Student: A cysteine sits among the hydrophobic side chains and lysines of this site on the DUF4406 domain-containing protein from Campylobacter. What suits such a surface?

The target is: MKKTMRLVYVASPYASISVAKDENQRRFYAKKIAVSACKKVVEAGYEPISPVLAFSDVFDEKTDREKVMKACLELLSNCSYIYFANSVYSKNSAGMKMEKRYARELGITELEFEQKKDEKWNE

The starting minibinder, 64 residues long, is: SMAEYFRETLKELEEEFQDEKGKELAKRAKEILENIDESSLEGKIAAALFMVRYEIYKDELKKQ

Computed backbone of the complex, before any changes:
Amino acid sequence: MKKTMRLVYVASPYASISVAKDENQRRFYAKKIAVSACKKVVEAGYEPISPVLAFSDVFDEKTDREKVMKACLELLSNCSYIYFANSVYSKNSAGMKMEKRYARELGITELEFEQKKDEKWNE
Amino acid sequence: SMAEYFRETLKELEEEFQDEKGKELAKRAKEILENIDESSLEGKIAAALFMVRYEIYKDELKKQ
Repeated sequence: MKKTMRLVYVASPYASISVAKDENQRRFYAKKIAVSACKKVVEAGYEPISPVLAFSDVFDEKTDREKVMKACLELLSNCSYIYFANSVYSKNSAGMKMEKRYARELGITELEFEQKKDEKWNE
Repeated sequence: SMAEYFRETLKELEEEFQDEKGKELAKRAKEILENIDESSLEGKIAAALFMVRYEIYKDELKKQ
């Protein structure tokens, strides 16, 4: 009863945004990607939380990243679903790969809203 | 701190964002601030949920 069945952890890239030239620009791009993903989650009828949006205005790049990753795991462990933002920067995000592993270990269901036709790049 | 974030956000909402949605967000921020418990997981989740909605709102205003 404590855990909402509609709570969705929105995983999105931050450090992998290689086009960003400084931290301000990286934060700006990261927030835009996160907002776009969260809008999709809201439109599907779920309640999104986003570590990027929760931490980016309080968290400085000079702050301990491992502390933030621990906070992210705490949030994820209390969500019923996880959604991975569809971004070109997601494929190389070590953080998102770790979040995917943790979600599987925790039994958290992955949501997918768009299907790419002919998903055949496994090889 | 979470309390400082919400105090500053409430002030910004009341001063700069006075449309109907902004007023709804200000009411929610006030409720969160009045019941804030930074040590509780439930409080952290409520804050995170609000932050998403606030950022979506600001993003939509920039497109208008």

Tutor: Every structure and binding effect we discuss is computed, not measured. The binder lays its third helix across that cysteine, the target's C38, and nearby P48 and I49, with salt bridges on either side.

Student: The first step swaps V to L at position 52 and I to R at position 56, both in that helix. V52 rests on target C38, P48 and I49, and I56 on C38 and K39.

Tutor: Predicted affinity decreases sharply, and no reliable bound arrangement emerges. Leucine may crowd the patch, or arginine may repel target K39; the pairing hides which matters.

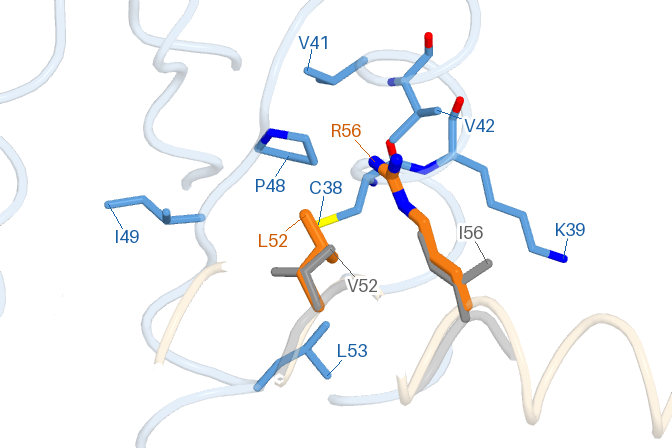
V to L at position 52 and I to R at position 56, overlaid on the earlier pose near target C38, K39 and P48, with old side chains gray, new ones orange and target residues blue. The close-ups each come from a single predicted structure, whose polar contacts are dashed; only those that persist from model to model count as bonds in the text.

Student: What about R to N at position 53? Binder R53 touches target V42 and forms a salt bridge with E47.

Tutor: Predicted binding is essentially unchanged, so the start remains the current lead. Asparagine loses both contacts while binder Y5 picks up target V58, suggesting the bridge is dispensable.

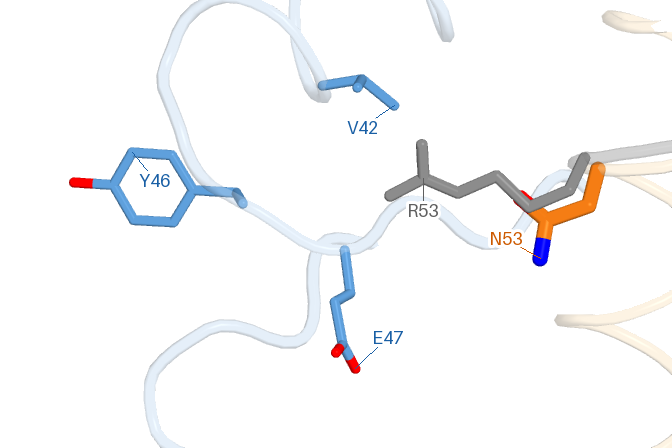
R to N at position 53, beside target V42 and E47.

Student: And Y to R at position 5, in the first helix? In the current lead, Y5 has no steady partner.

Tutor: The modelled interaction gets stronger, and this becomes the current lead. R5 lies against target D57 and V58, and its salt bridge with D57 probably outweighs repulsion from nearby K31. Binder M2 and I45 also gain target F55 and N78 respectively, while binder M51 loses A54.

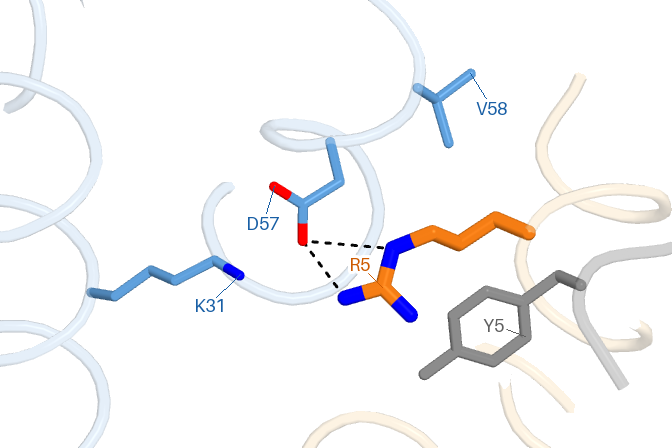
Y to R at position 5, with target K31, D57 and V58.

Student: Binder L41, in the third helix, leans on target E74 and N78. How does L to Q at position 41 fare?

Tutor: Predicted affinity holds about level, and leucine stays. Glutamine hydrogen-bonds to N78 but leaves E74, perhaps an even trade.

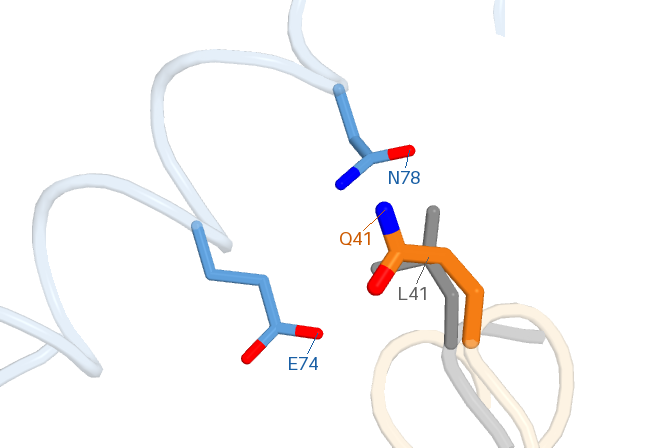
L to Q at position 41, near target E74 and N78.

Student: Take S to Y at position 1, where the binder's serine just grazes target V58.

Tutor: That is a predicted loss. Tyrosine settles against target V58 and F59, so the contacts alone don't explain it.

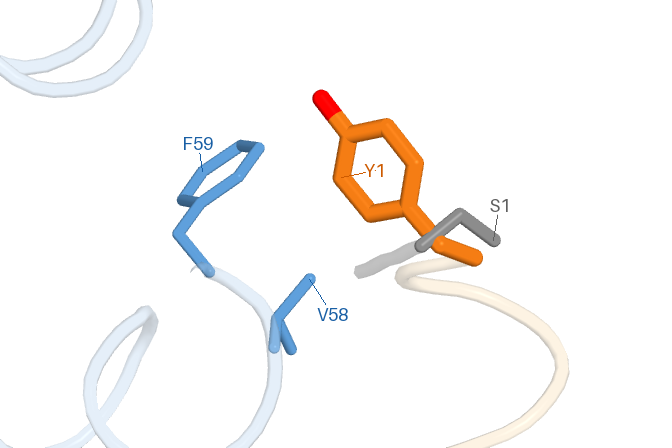
S to Y at position 1, with target V58 and F59.

Student: Next come K to R at position 23, in the second helix, and E to L at position 38, in a loop. Neither old residue engages the target.

Tutor: Predicted binding is improved, and both swaps enter the current lead. Neither new residue engages it either, so the cause, and each swap's share, is unclear.

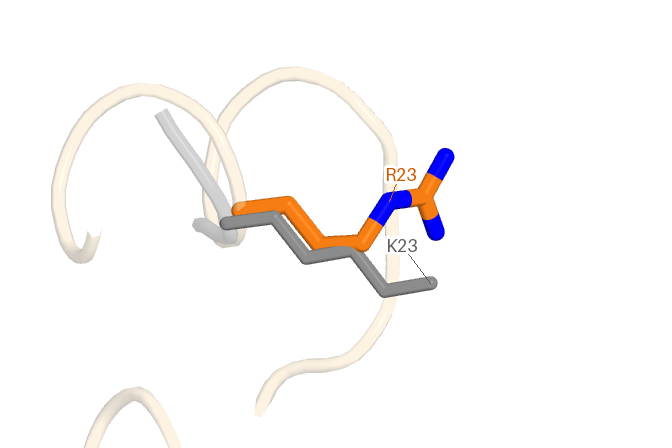
K to R at position 23, with no target residue close enough to draw.

Student: What of M to S at position 51 with V to L at position 52? M51 brushes target L53, and V52 covers C38, P48 and I49.

Tutor: The modelled interaction gets much weaker, with no dependable placement of the binder. The recurring leucine is suspect, although serine could also destabilize the helix.

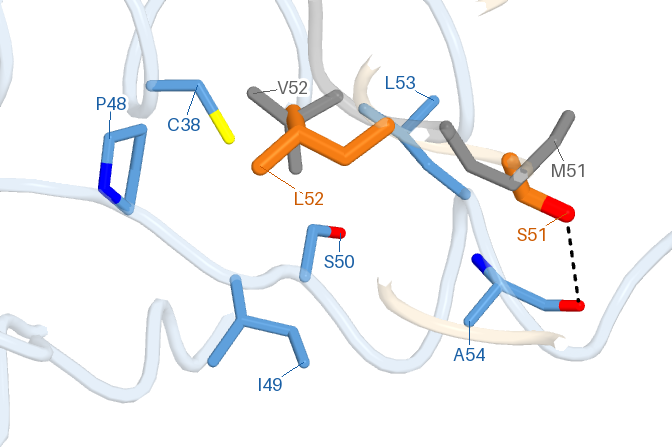
M to S at position 51 and V to L at position 52, near target C38, I49 and L53.

Student: Suppose V to L at position 52, on that same patch, comes with L to R at position 41, which touches target E74 and N78.

Tutor: Again there is a large predicted loss and no trustworthy pose. Three different pairings share L52, suggesting that the space fits valine but not an extra carbon, though that swap never appears alone.

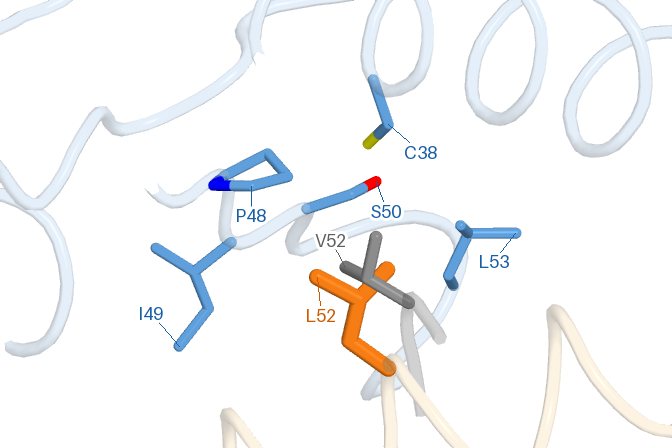
V to L at position 52, facing target C38, P48 and I49.

Student: And I to Y at position 36, a binder loop residue without a steady contact?

Tutor: Predicted binding stays about the same, and the swap is not kept. Tyrosine only skims target M1, probably too lightly to matter.

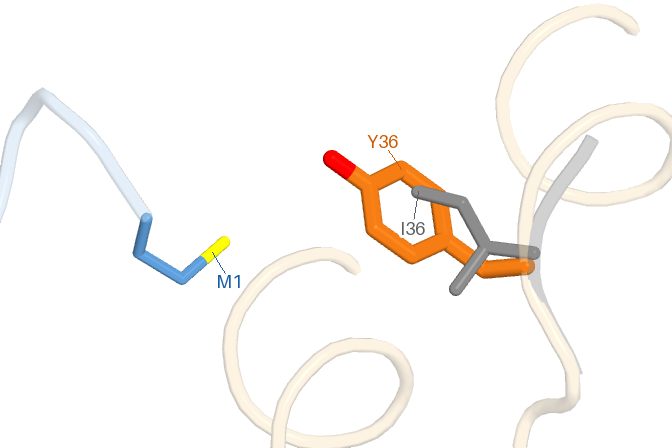
I to Y at position 36, near target M1.

Student: Consider K to Q at position 44 and E to V at position 55, in the third helix. K44 pairs with target E74; E55 pairs with K31, rests on L53 and lies near the like-charged D57.

Tutor: Together they are predicted to diminish binding greatly. Q44 has no steady partner, V55 touches target V35 and L53, and binder L41 loses N78. The added hydrophobic contact apparently cannot replace the salt bridges.

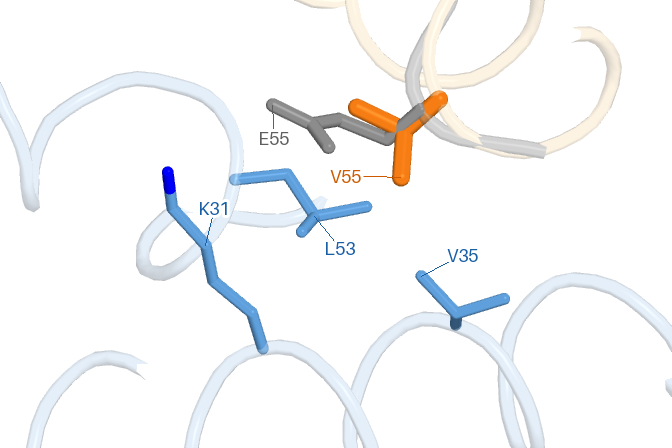
E to V at position 55, with target K31, V35 and L53.

Student: What about E to A at position 55 with I to G at position 56? Between them, the old residues contact target K31, L53, C38 and K39.

Tutor: Predicted affinity decreases steeply, leaving no convincing bound structure. Trimming both side chains likely removes charge pairing and packing, and glycine may loosen the helix.

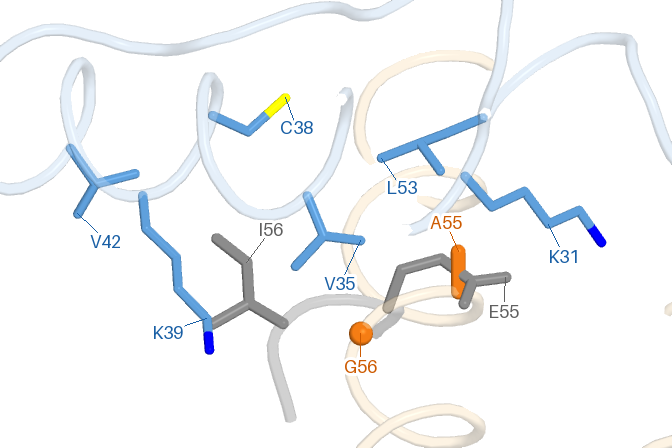
E to A at position 55 and I to G at position 56, near target K31, C38 and K39.

Student: This step combines S to W at position 1, M to Y at position 2, K to Y at position 44 and V to W at position 52. In order, the originals graze target V58, touch F55, pair with E74 and cover the C38 patch.

Tutor: Predicted binding is greatly reduced, and the binder's placement becomes uncertain. Tryptophan plausibly overfills valine's space, but any of the swaps could contribute.

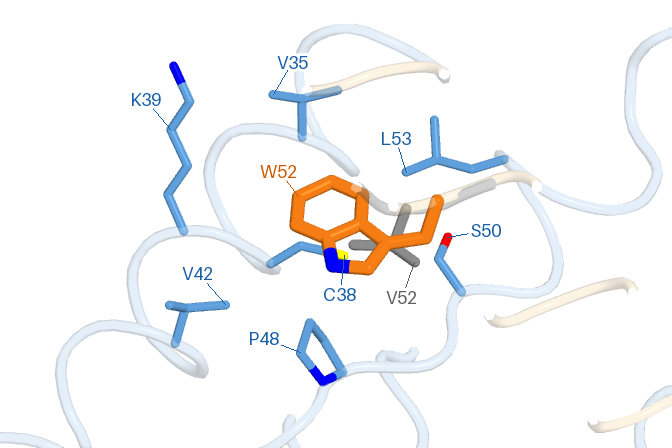
V to W at position 52, among target V35, C38 and P48.

Student: Binder A48, in the third helix, sits on target I49. What does A to Y at position 48 do?

Tutor: The modelled interaction gets weaker. Tyrosine keeps I49 and reaches target A54, F55 and L75, but binder M2 loses F55 and L41 loses E74. The ring may displace its neighbours.

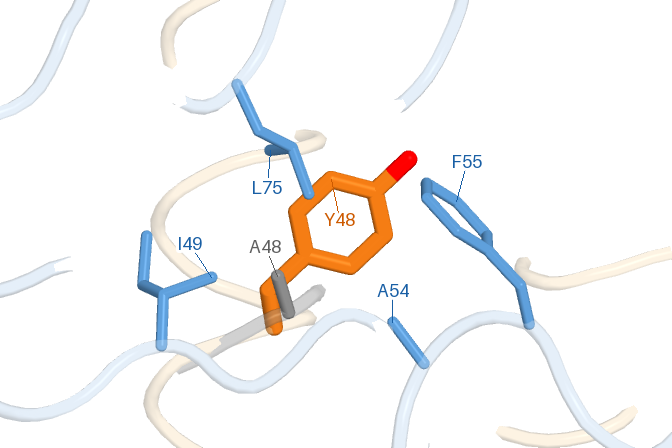
A to Y at position 48, with target I49, A54, F55 and L75.

Student: And M to Y at position 2 with E to K at position 55? M2 meets target F55, while E55 contacts K31 and L53, close to D57.

Tutor: The predicted loss is large, with no reliable pose to inspect. Lysine would turn attraction to K31 into repulsion, a plausible cause, though the tyrosine may share responsibility.

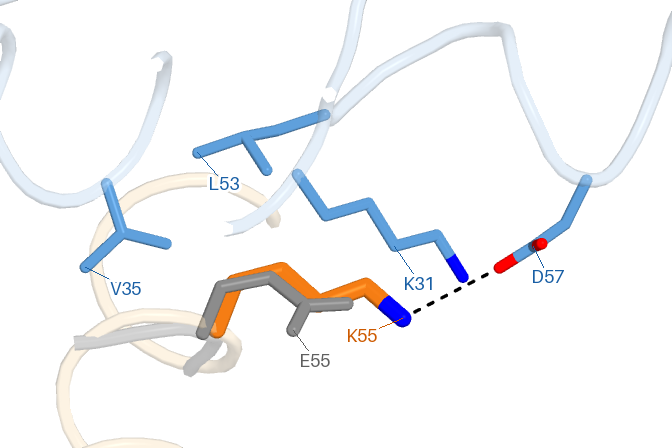
E to K at position 55, near target K31 and D57.

Student: Now take I to Y at position 36, L to I at position 41, K to L at position 44 and L to V at position 61. L41 touches target E74 and N78, K44 pairs with E74, and the others lack steady contacts.

Tutor: Predicted affinity barely moves, so the current lead stands. I41 adds target L75, L44 meets F55 and L75, and binder M51 regains A54. Hydrophobic packing may offset the lost bridge.

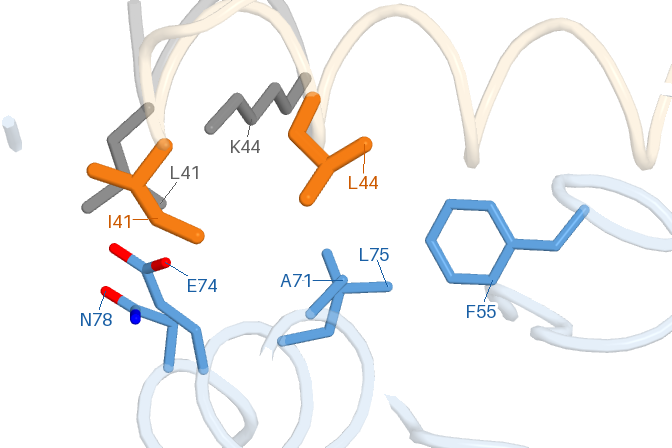
L to I at position 41 and K to L at position 44, beside target F55, E74, L75 and N78.

Student: How about S to D at position 1 and E to W at position 42? They lightly touch target V58 and M1, respectively.

Tutor: Predicted binding is reduced. D1 still grazes V58 and W42 finds no steady partner, which offers little explanation.

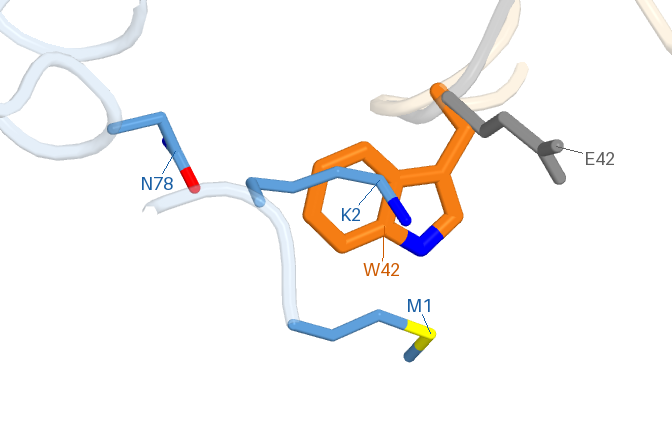
E to W at position 42, near target M1, K2 and N78.

Student: Another step has F to M at position 6, E to V at position 16, L to I at position 41 and K to N at position 63. F6 and E16, in the first helix, lack steady contacts; L41 touches target E74 and N78, and K63 lies near target K39.

Tutor: This set is predicted to boost binding and becomes the current lead. I41 keeps leucine's partners, while the other new residues have none. Binder M2 and M51 gain target A54 and I45 gains L7, though R53 loses V42 and E47. Relieving repulsion with K39 may help, but no swap is isolated.

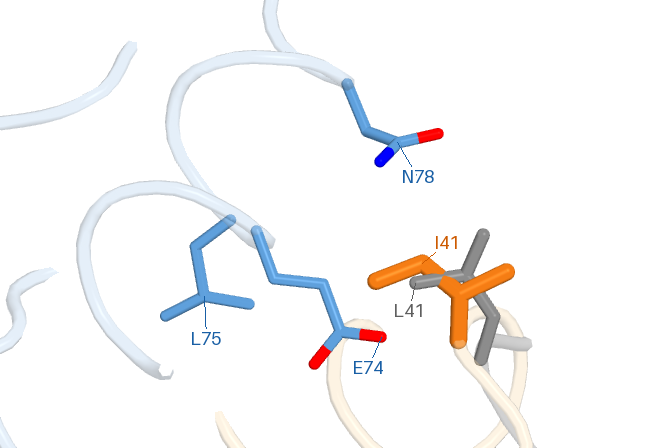
L to I at position 41, with target E74, L75 and N78.

Student: On this background, what does I to Y at position 36 do? The isoleucine still has no steady partner.

Tutor: Predicted binding is effectively unchanged, and isoleucine stays. Tyrosine makes no lasting contact either, consistent with a position outside the interface.

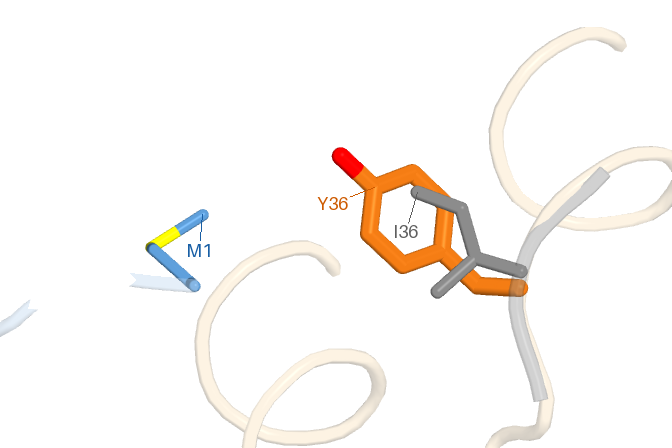
I to Y at position 36, shown with target M1.

Student: What about M to Y at position 6, R to K at position 23, I to A at position 41 and K to M at position 44? Only I41, on target E74 and N78, and K44, paired with E74, make steady contact.

Tutor: The modelled interaction gets far weaker. A41 merely brushes E74, M44 trades the bridge for target F55, and binder M2 and I45 lose A54 and L7. Weakening both contacts with E74 may loosen this edge, though the other swaps could matter.

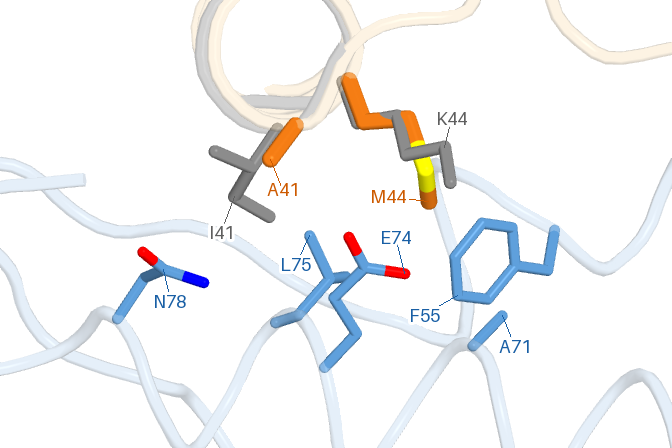
I to A at position 41 and K to M at position 44, near target F55, E74 and N78.

Student: Which design comes out best?

Tutor: The current lead, whose predicted binding is far better than the start's. It carries Y to R at position 5, F to M at position 6, E to V at position 16, K to R at position 23, E to L at position 38, L to I at position 41 and K to N at position 63.

Its sequence is: SMAERMRETLKELEEVFQDEKGRELAKRAKEILENIDLSSIEGKIAAALFMVRYEIYKDELKNQ

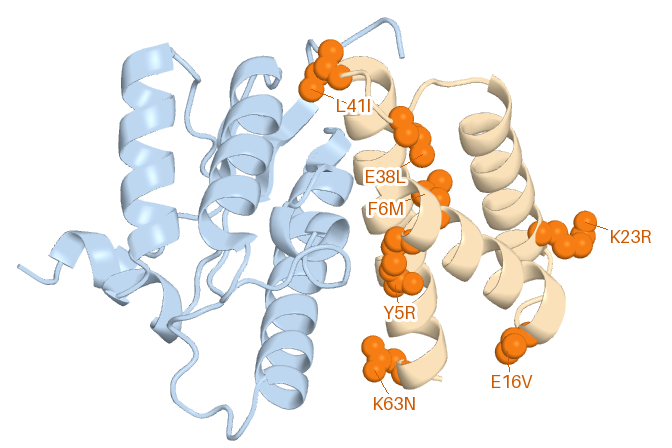
The whole final complex, with the target pale blue, the binder pale orange and side chains that differ from the start as orange spheres.

Student: So what does this target want from a binder?

Tutor: The predictions favor a compact hydrophobic helix face: small A48 and V52, with L49 and I56, covering target I49, P48, C38 and K39. Around it they favor complementary charges, with binder E55 and D59 facing target K31, K32 and K39, and binder R5 reaching D57, the only predicted gain traced to a single swap. Binder position 41 accepts leucine, isoleucine or glutamine, and position 44 suits lysine, or leucine in one combination. They argue against extra bulk at 48 and, from combined swaps only, against enlarging V52, removing the acid at 55, or putting arginine or glycine at 56.